# Mutating a minibinder against a DUF669 domain-containing protein

The target is a DUF669 domain-containing protein: MSYELIPHKTIAKVTMTIKKGNHITKEWPDGWATQSKSGTSIYLACEFVILSGEYENRKIWSNIGLHSDNSEKYGEIGRSMIKAILNSARGLHSKDKSLEAEKQRQIKSFADLDNLQVVAEITIKTSGDQPRNEIKTIITPDHAKYSEYMDERSGKFPINYGVAGSQQQSSELTSDEVPF

The starting minibinder is: MKEKLMKVFGLKSEEELEEFLKRNTKHGNLKVKDPKKADKVLKVLEENGKYFIRLKDEDGTVYIMLLKDS

Predicted complex (target, then binder):
Amino acid sequence: MSYELIPHKTIAKVTMTIKKGNHITKEWPDGWATQSKSGTSIYLACEFVILSGEYENRKIWSNIGLHSDNSEKYGEIGRSMIKAILNSARGLHSKDKSLEAEKQRQIKSFADLDNLQVVAEITIKTSGDQPRNEIKTIITPDHAKYSEYMDERSGKFPINYGVAGSQQQSSELTSDEVPF
Amino acid sequence: MKEKLMKVFGLKSEEELEEFLKRNTKHGNLKVKDPKKADKVLKVLEENGKYFIRLKDEDGTVYIMLLKDS
């Protein structure tokens, strides 16, 4: 079955699900991670389904990197993407310093990422055998139009997470770097 | 935050902390065998607005996956 590509940079509300993986080790104990056939990388195998609009029910498959024997960037990009997913799904503005926001920035399992609804920018990847849609960017409350995209009337679930999403980003005032 | 982490692990300098954390990192996640120390680390991270995932194996060892911008 072939589908026409979704136009590059289309923004849509999507549901993310994770295909439970084949990799269970002490470092990745909850069974959600998948190991590549070569054995060199570990990732979350994700499916994103568009919730509404012109492309409702279209599916996009993208992996979120957790580890690669060959590069630290693979897991760094993946961790950044998971952070954005949490911000998008839970309505967390980067500057929110409330105790409630601090509690929501943590999860106990990759299972907590399954079935989250987020705002995604859908792109076209042209490297490889055939062009395909992918998701590289998650839209968070720091984006001026986040609330518009997450409006309950445009999605399947009511959302009440502080629709003040027209806030501009500003730089962090302090930074504590740790090596992990 | 580093000073609080140094207290959790009984370390006396930021240099010692950095070496300790690097030595105990697996697949980019901090490995903490003592669940009580892991809970203290998580509290420090939470107080500093950090994003993290706590993974726990069957032996009670905690792997702390810090989420940060790339």

Every structure and binding outcome here is a computed prediction, untested by experiment.

## Glu47→Asp, Leu55→Phe and Ser70→Asn

Binder Glu47 grazes target Glu102, strand residue Leu55 rests on target Trp28 and Pro29, and Ser70 meets target Glu76 and Ile77. True or false: these mutations would boost predicted affinity?

True, predicted affinity rises, and this design becomes the parent sequence. Phe55 additionally reaches target Phe110, Asn70 keeps its predecessor's contacts, and Asp47 sits near the like-charged Glu102. Aromatic packing may outweigh that repulsion, though no mutation is tested alone.

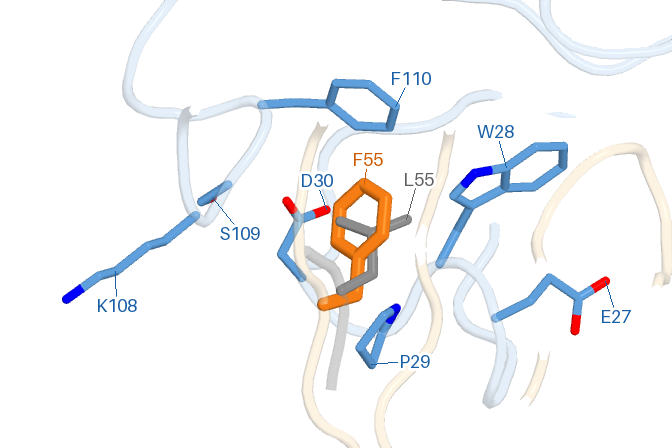
Leu55→Phe near target Trp28, Pro29 and Phe110, with the old side chain gray, the new orange and target residues blue. In every panel, a dashed line is a polar contact in that particular model; the text goes by what most predictions agree on, which may be fewer bonds.

## Asn48→Ala, Tyr51→Phe and Arg54→Ser

Binder Asn48 has no lasting contact. Loop residue Tyr51 lies against target Lys83 and hydrogen-bonds to target Asn87 and Arg105, while Arg54 pairs backbones with target Ile107. Is this a better or a worse binder?

Far worse, by prediction. No reliable pose emerges, so losing the tyrosine's hydrogen-bonding hydroxyl is only a possible cause.

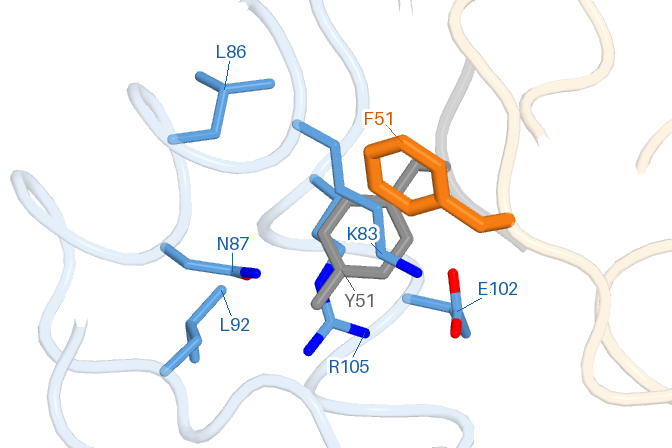
Tyr51→Phe near target Lys83, Asn87 and Arg105.

## Lys31→Glu and Tyr51→Phe

Binder Lys31, on the first strand, has no steady target partner; Tyr51 bonds to target Asn87 and Arg105. Is this variant predicted to bind more tightly than the parent sequence?

No, far less tightly, and the model cannot place it confidently. The recurring Tyr51→Phe draws suspicion, although the charge reversal could contribute.

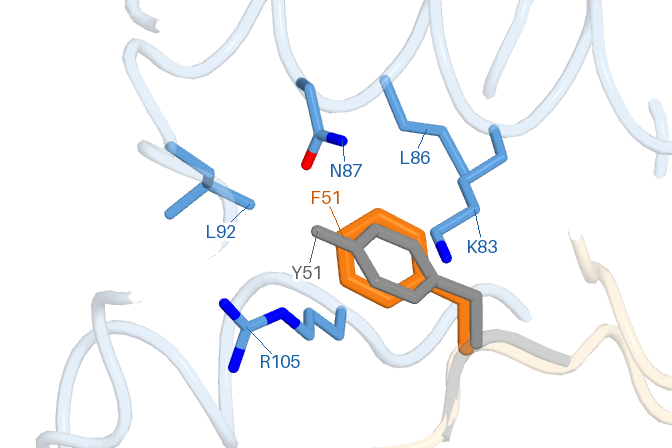
Tyr51→Phe beside target Leu86, Asn87 and Arg105.

## Glu46→Ser and Tyr51→Phe

Binder Glu46, on the third helix, leans on target Glu102, and Tyr51 makes the same hydrogen bonds. Does mutating both do anything to predicted binding?

Yes, predicted binding weakens greatly. Ser46 only brushes the target. Phe51 stays packed and adds target Leu86, but both hydrogen bonds vanish, suggesting that nonpolar contact cannot replace them.

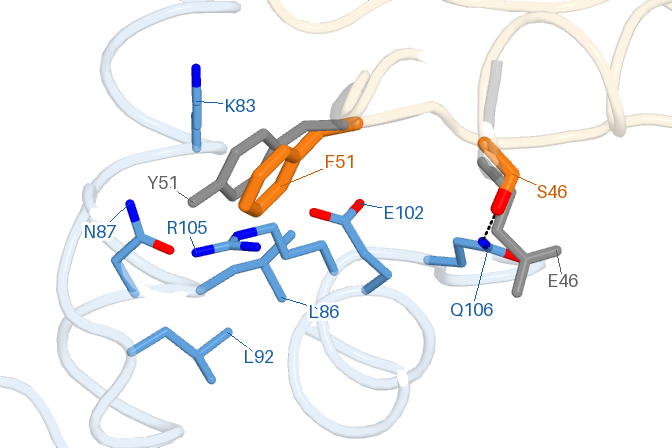
Tyr51→Phe and Glu46→Ser near target Asn87, Glu102 and Arg105.

## Tyr51→Phe and Arg54→Ser

Binder Tyr51 bonds to target Asn87 and Arg105 through its side chain, Arg54 to target Ile107 through its backbone. True or false: this pair would raise predicted affinity?

False; predicted affinity falls sharply, leaving no trustworthy pose. Serine can make the same backbone bond, so the missing hydroxyl seems the likelier cause.

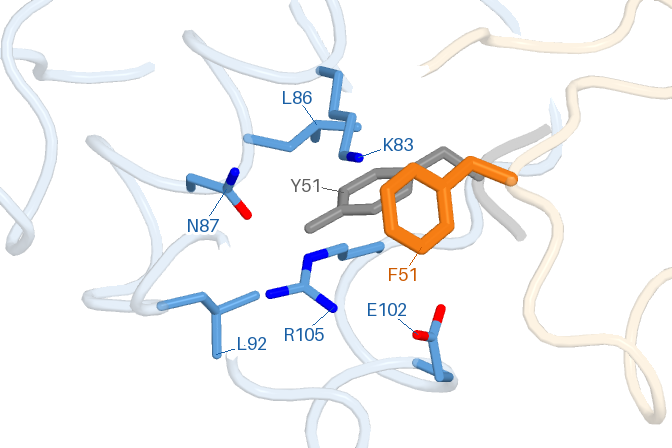
Tyr51→Phe among target Lys83, Asn87 and Arg105.

## Tyr51→Phe and Asp57→His

Binder Asp57 forms a salt bridge with target Lys26, while Tyr51 holds target Asn87 and Arg105. Would you expect a better or a worse binder?

A much worse one is predicted. His57 hydrogen-bonds to the target's Lys26 backbone and touches its Pro29, but Phe51 again packs without hydrogen bonds. Every design carrying Tyr51→Phe has suffered, which implicates the hydroxyl.

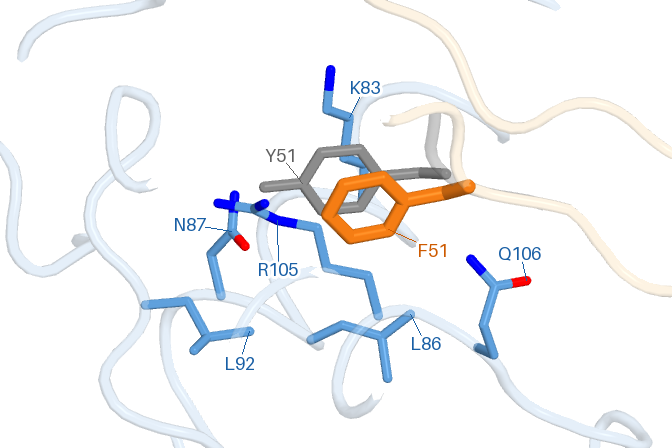
Tyr51→Phe with target Asn87, Arg105 and Gln106.

## Leu67→Trp and Asn70→Val

In the binder's tail, Leu67 nestles against target Arg79, Ile82 and Lys83, and Asn70 against target Glu76 and Ile77. Does the modelled grip tighten?

No, it is predicted to loosen greatly. The binder shifts, Trp67 loses target Arg79, and Val70 only skims target Ser80 and Lys83. Tryptophan may be too bulky against this helix, though valine could share the blame.

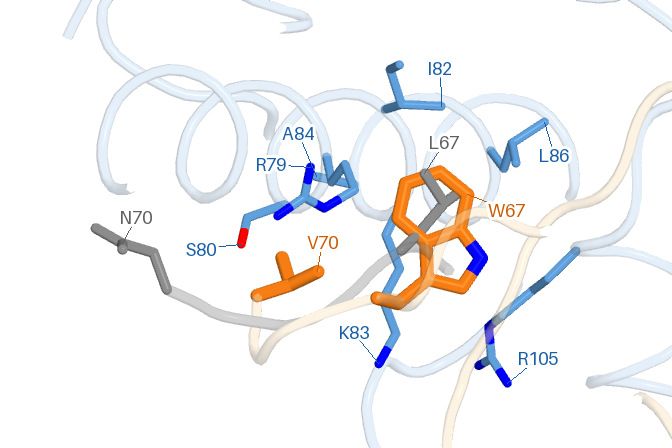
Leu67→Trp and Asn70→Val near target Ser80, Ile82 and Lys83.

## Ile53→Ala and Arg54→Ser

On the binder's second strand, Ile53 contacts target Ile107, Ser109 and Phe110, and Arg54 pairs backbones with that same Ile107. Does shrinking both affect binding at all?

Yes, predicted binding strengthens, and this becomes the parent sequence. Ala53 touches only Ile107, and Ser54 keeps the backbone bond. Binder Phe55 gains target Lys108 and Ser109, although binder Asp59 loses its salt bridge to target Lys26. Smaller side chains may let the strand settle closer.

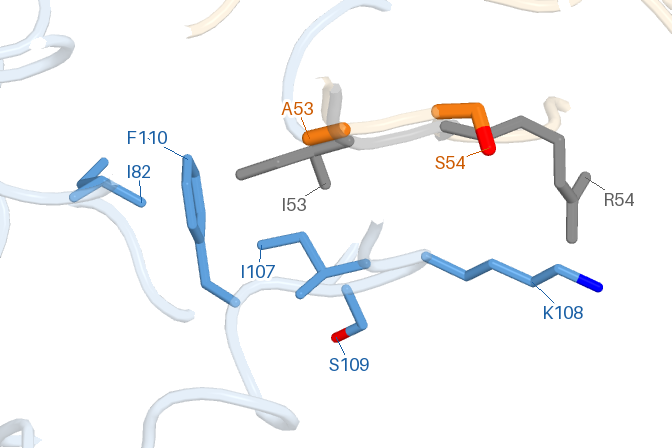
Ile53→Ala and Arg54→Ser beside target Ile107, Lys108, Ser109 and Phe110.

## Lys22→Val and Asp57→His

Binder Lys22, on the second helix, now lacks a steady contact, and Asp57 only grazes target Lys26. True or false: these mutations would lift predicted affinity?

True, predicted affinity goes up, and both join the parent sequence. Val22 meets target Pro179, while His57 lies against target Lys26 and Pro29, hydrogen-bonding to that lysine's backbone. Each seems to trade an underused charge for packing; either could drive the gain.

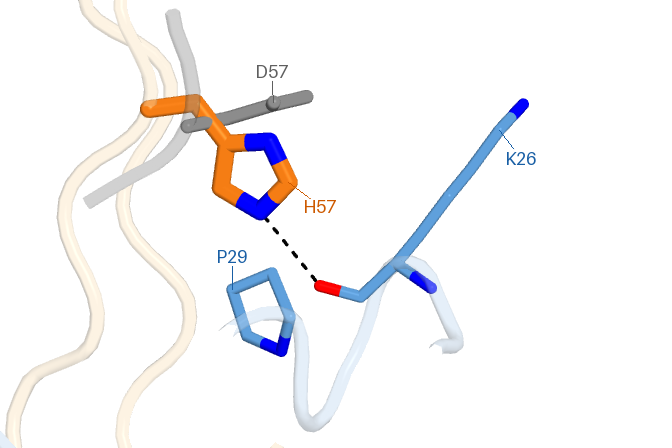
Asp57→His beside target Lys26 and Pro29.

## Lys26→Arg and Tyr63→Glu

The binder's own Lys26 forms a salt bridge with target Glu27, and Tyr63, on the third strand, covers target Lys26 and Glu27. Better binder or worse?

Far worse in the prediction, with no dependable pose. Arginine preserves the charge, so perhaps the trouble is replacing a ring with an acid beside Glu27.

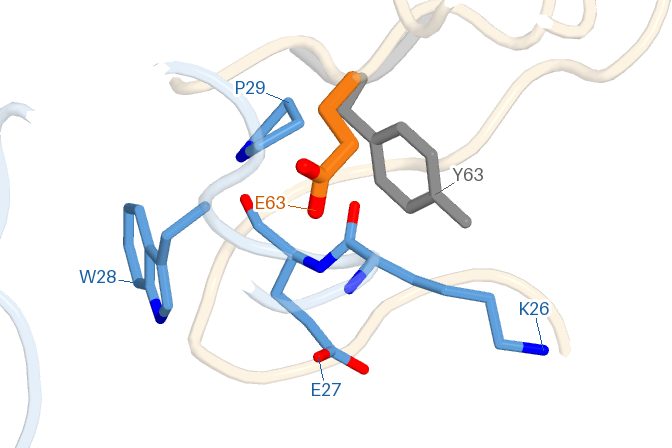
Tyr63→Glu near target Lys26 and Glu27.

## Lys26→Asn, Phe52→Gln and Tyr63→Gln

Binder Lys26 and Tyr63 both touch target Glu27. Phe52 rests on target Gln106 and pairs backbones with target Arg105 and Ile107. Should this variant bind more tightly?

No, it is predicted to bind far less tightly, and its placement is uncertain. Losing two rings and a salt bridge plausibly hurts, but the effects cannot be separated.

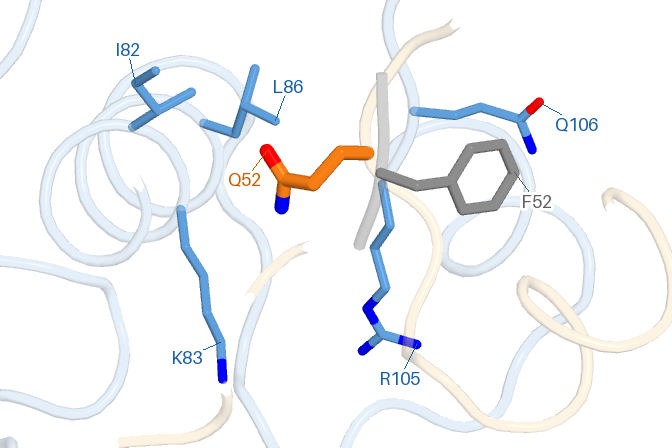
Phe52→Gln, laid onto the parent's pose, near target Arg105 and Gln106.

## Val22→Met, Tyr63→Lys and Leu67→Trp

Binder Val22 touches target Pro179, Tyr63 target Lys26 and Glu27, and Leu67 target Arg79, Ile82 and Lys83. Do these mutations make any difference?

Yes, they greatly weaken predicted binding. Lys63 forms a salt bridge with Glu27, and Trp67 trades Arg79 for target Leu86 and Arg105. However, the pose moves, and binder Met22 and Leu21 lose the target's tail, which may outweigh those gains.

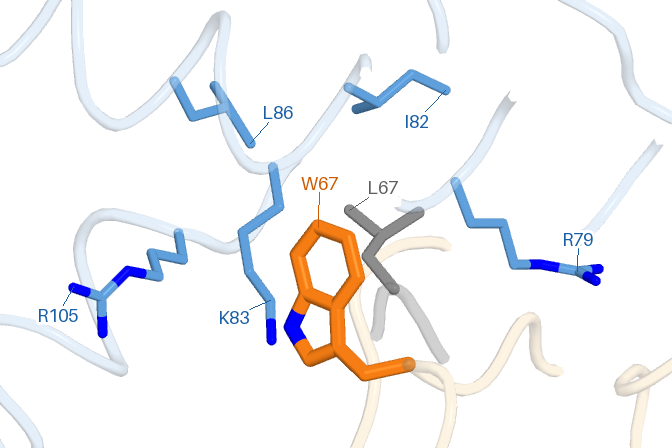
Leu67→Trp near target Ile82, Lys83 and Leu86.

## Gly28→Glu and Phe55→Trp

Binder loop residue Gly28 skims target Arg79 and Phe180; Phe55 sits against target Trp28, Pro29, Ser109 and Phe110. True or false: enlarging both would boost predicted affinity?

False; predicted affinity drops steeply. Trp55 hydrogen-bonds to target Asp30, but Glu28 makes little contact, and binder Leu21 leaves the target's tail. Either larger residue might distort the fit.

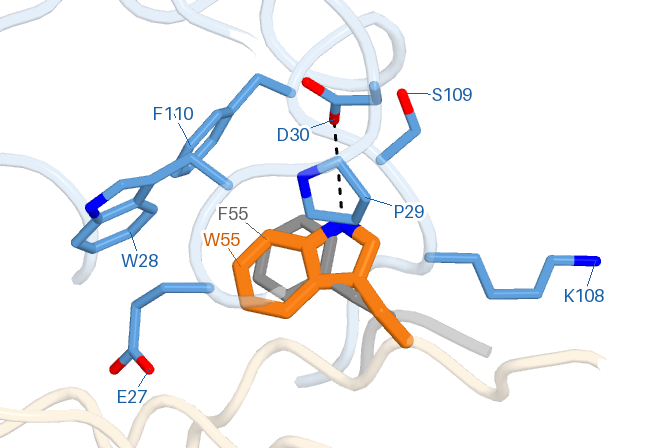
Phe55→Trp among target Trp28, Pro29, Asp30 and Phe110.

## Leu21→Pro and Tyr63→Met

Binder Leu21 holds target Val178, Pro179 and Phe180, while Tyr63 covers target Lys26 and Glu27. Would you judge this design better or worse?

Worse, by prediction. Pro21 makes no lasting contact, binder Val22 and Thr25 also release the target's tail, and Met63 retains only Glu27. Proline probably disturbs the helix supporting that tail.

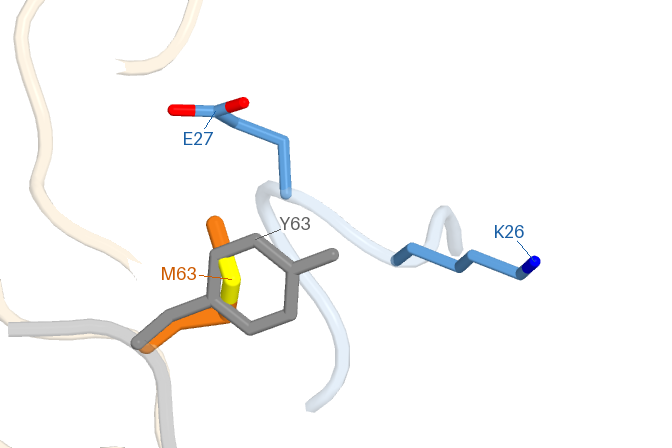
Tyr63→Met beside target Lys26 and Glu27.

## Lys50→Arg and Asp69→Glu

In the binder's loops, Lys50 brushes target Arg105, and Asp69 forms a salt bridge with target Lys83. Is this variant expected to bind more tightly?

No, far less tightly in the model. The binder repositions, neither new residue holds a contact, and binder Leu21 loses the target's tail. Both charges are preserved, so side-chain length or shape may matter.

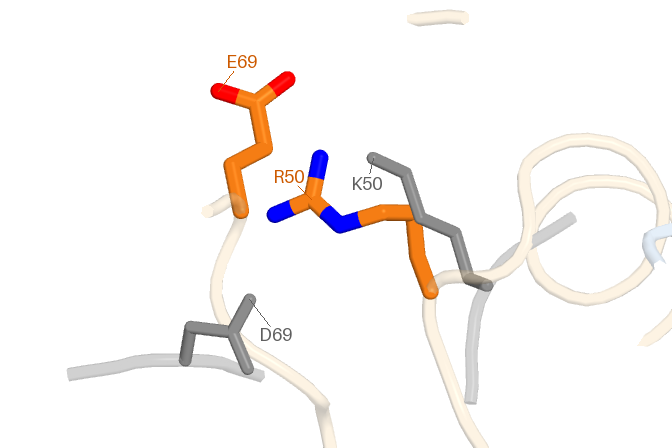
Asp69→Glu and Lys50→Arg, with the parent laid onto the variant's pose.

## Glu18→Ile and Leu30→Lys

Binder helix residue Glu18 grazes target Pro179, and strand residue Leu30 presses on target Phe180. Does mutating them change binding at all?

Yes, predicted binding becomes much weaker. Without a credible pose, contacts cannot explain why, though a charged lysine may spoil the nonpolar seat for Phe180.

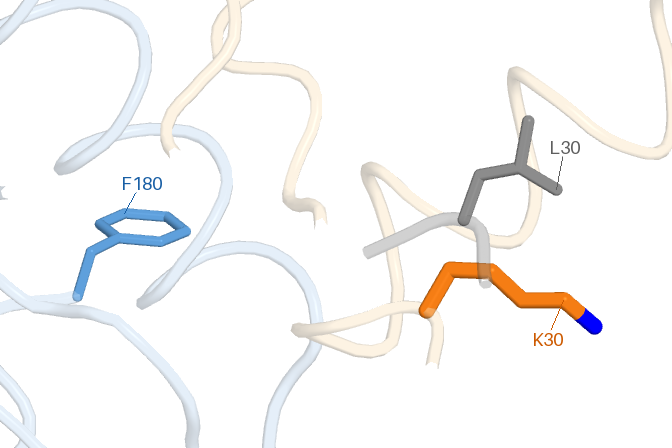
Leu30→Lys beside target Phe180.

## What the predictions favor

The best design combines Lys22→Val, Glu47→Asp, Ile53→Ala, Arg54→Ser, Leu55→Phe, Asp57→His and Ser70→Asn, and is predicted to bind far better than the start.

Its sequence is: MKEKLMKVFGLKSEEELEEFLVRNTKHGNLKVKDPKKADKVLKVLEDNGKYFASFKHEDGTVYIMLLKDN

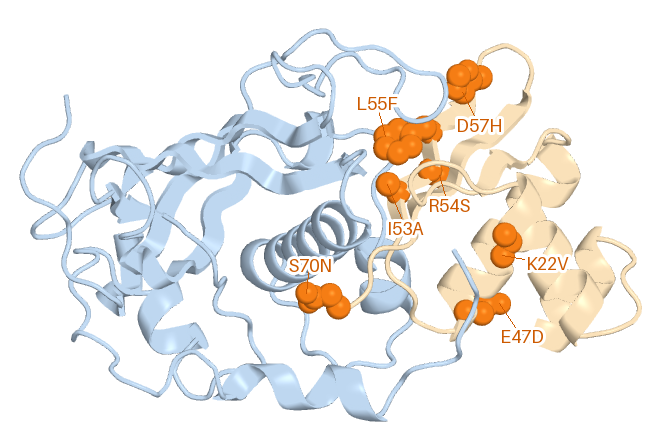
The final complex, with the target pale blue, the binder pale orange and mutated side chains as orange spheres.

The predictions favor tyrosine at binder position 51, hydrogen-bonding to target Asn87 and Arg105, beside a strand that pairs backbones with the target through positions 52 and 54. Along that strand they favor small residues at 53 and 54, phenylalanine at 55 and histidine at 57. Nonpolar binder Leu21, Val22 and Leu30 seat the target's tail, binder Lys26 and Tyr63 engage target Glu27, and binder Leu67 and Asp69 hold the helix around target Lys83.

Because the mutations come in groups, the cautions are inferences: avoid removing the binder's Tyr51 hydroxyl, placing tryptophan at 55 or 67, replacing Tyr63, lengthening Asp69, or putting proline or charge into the patch that holds the target's tail.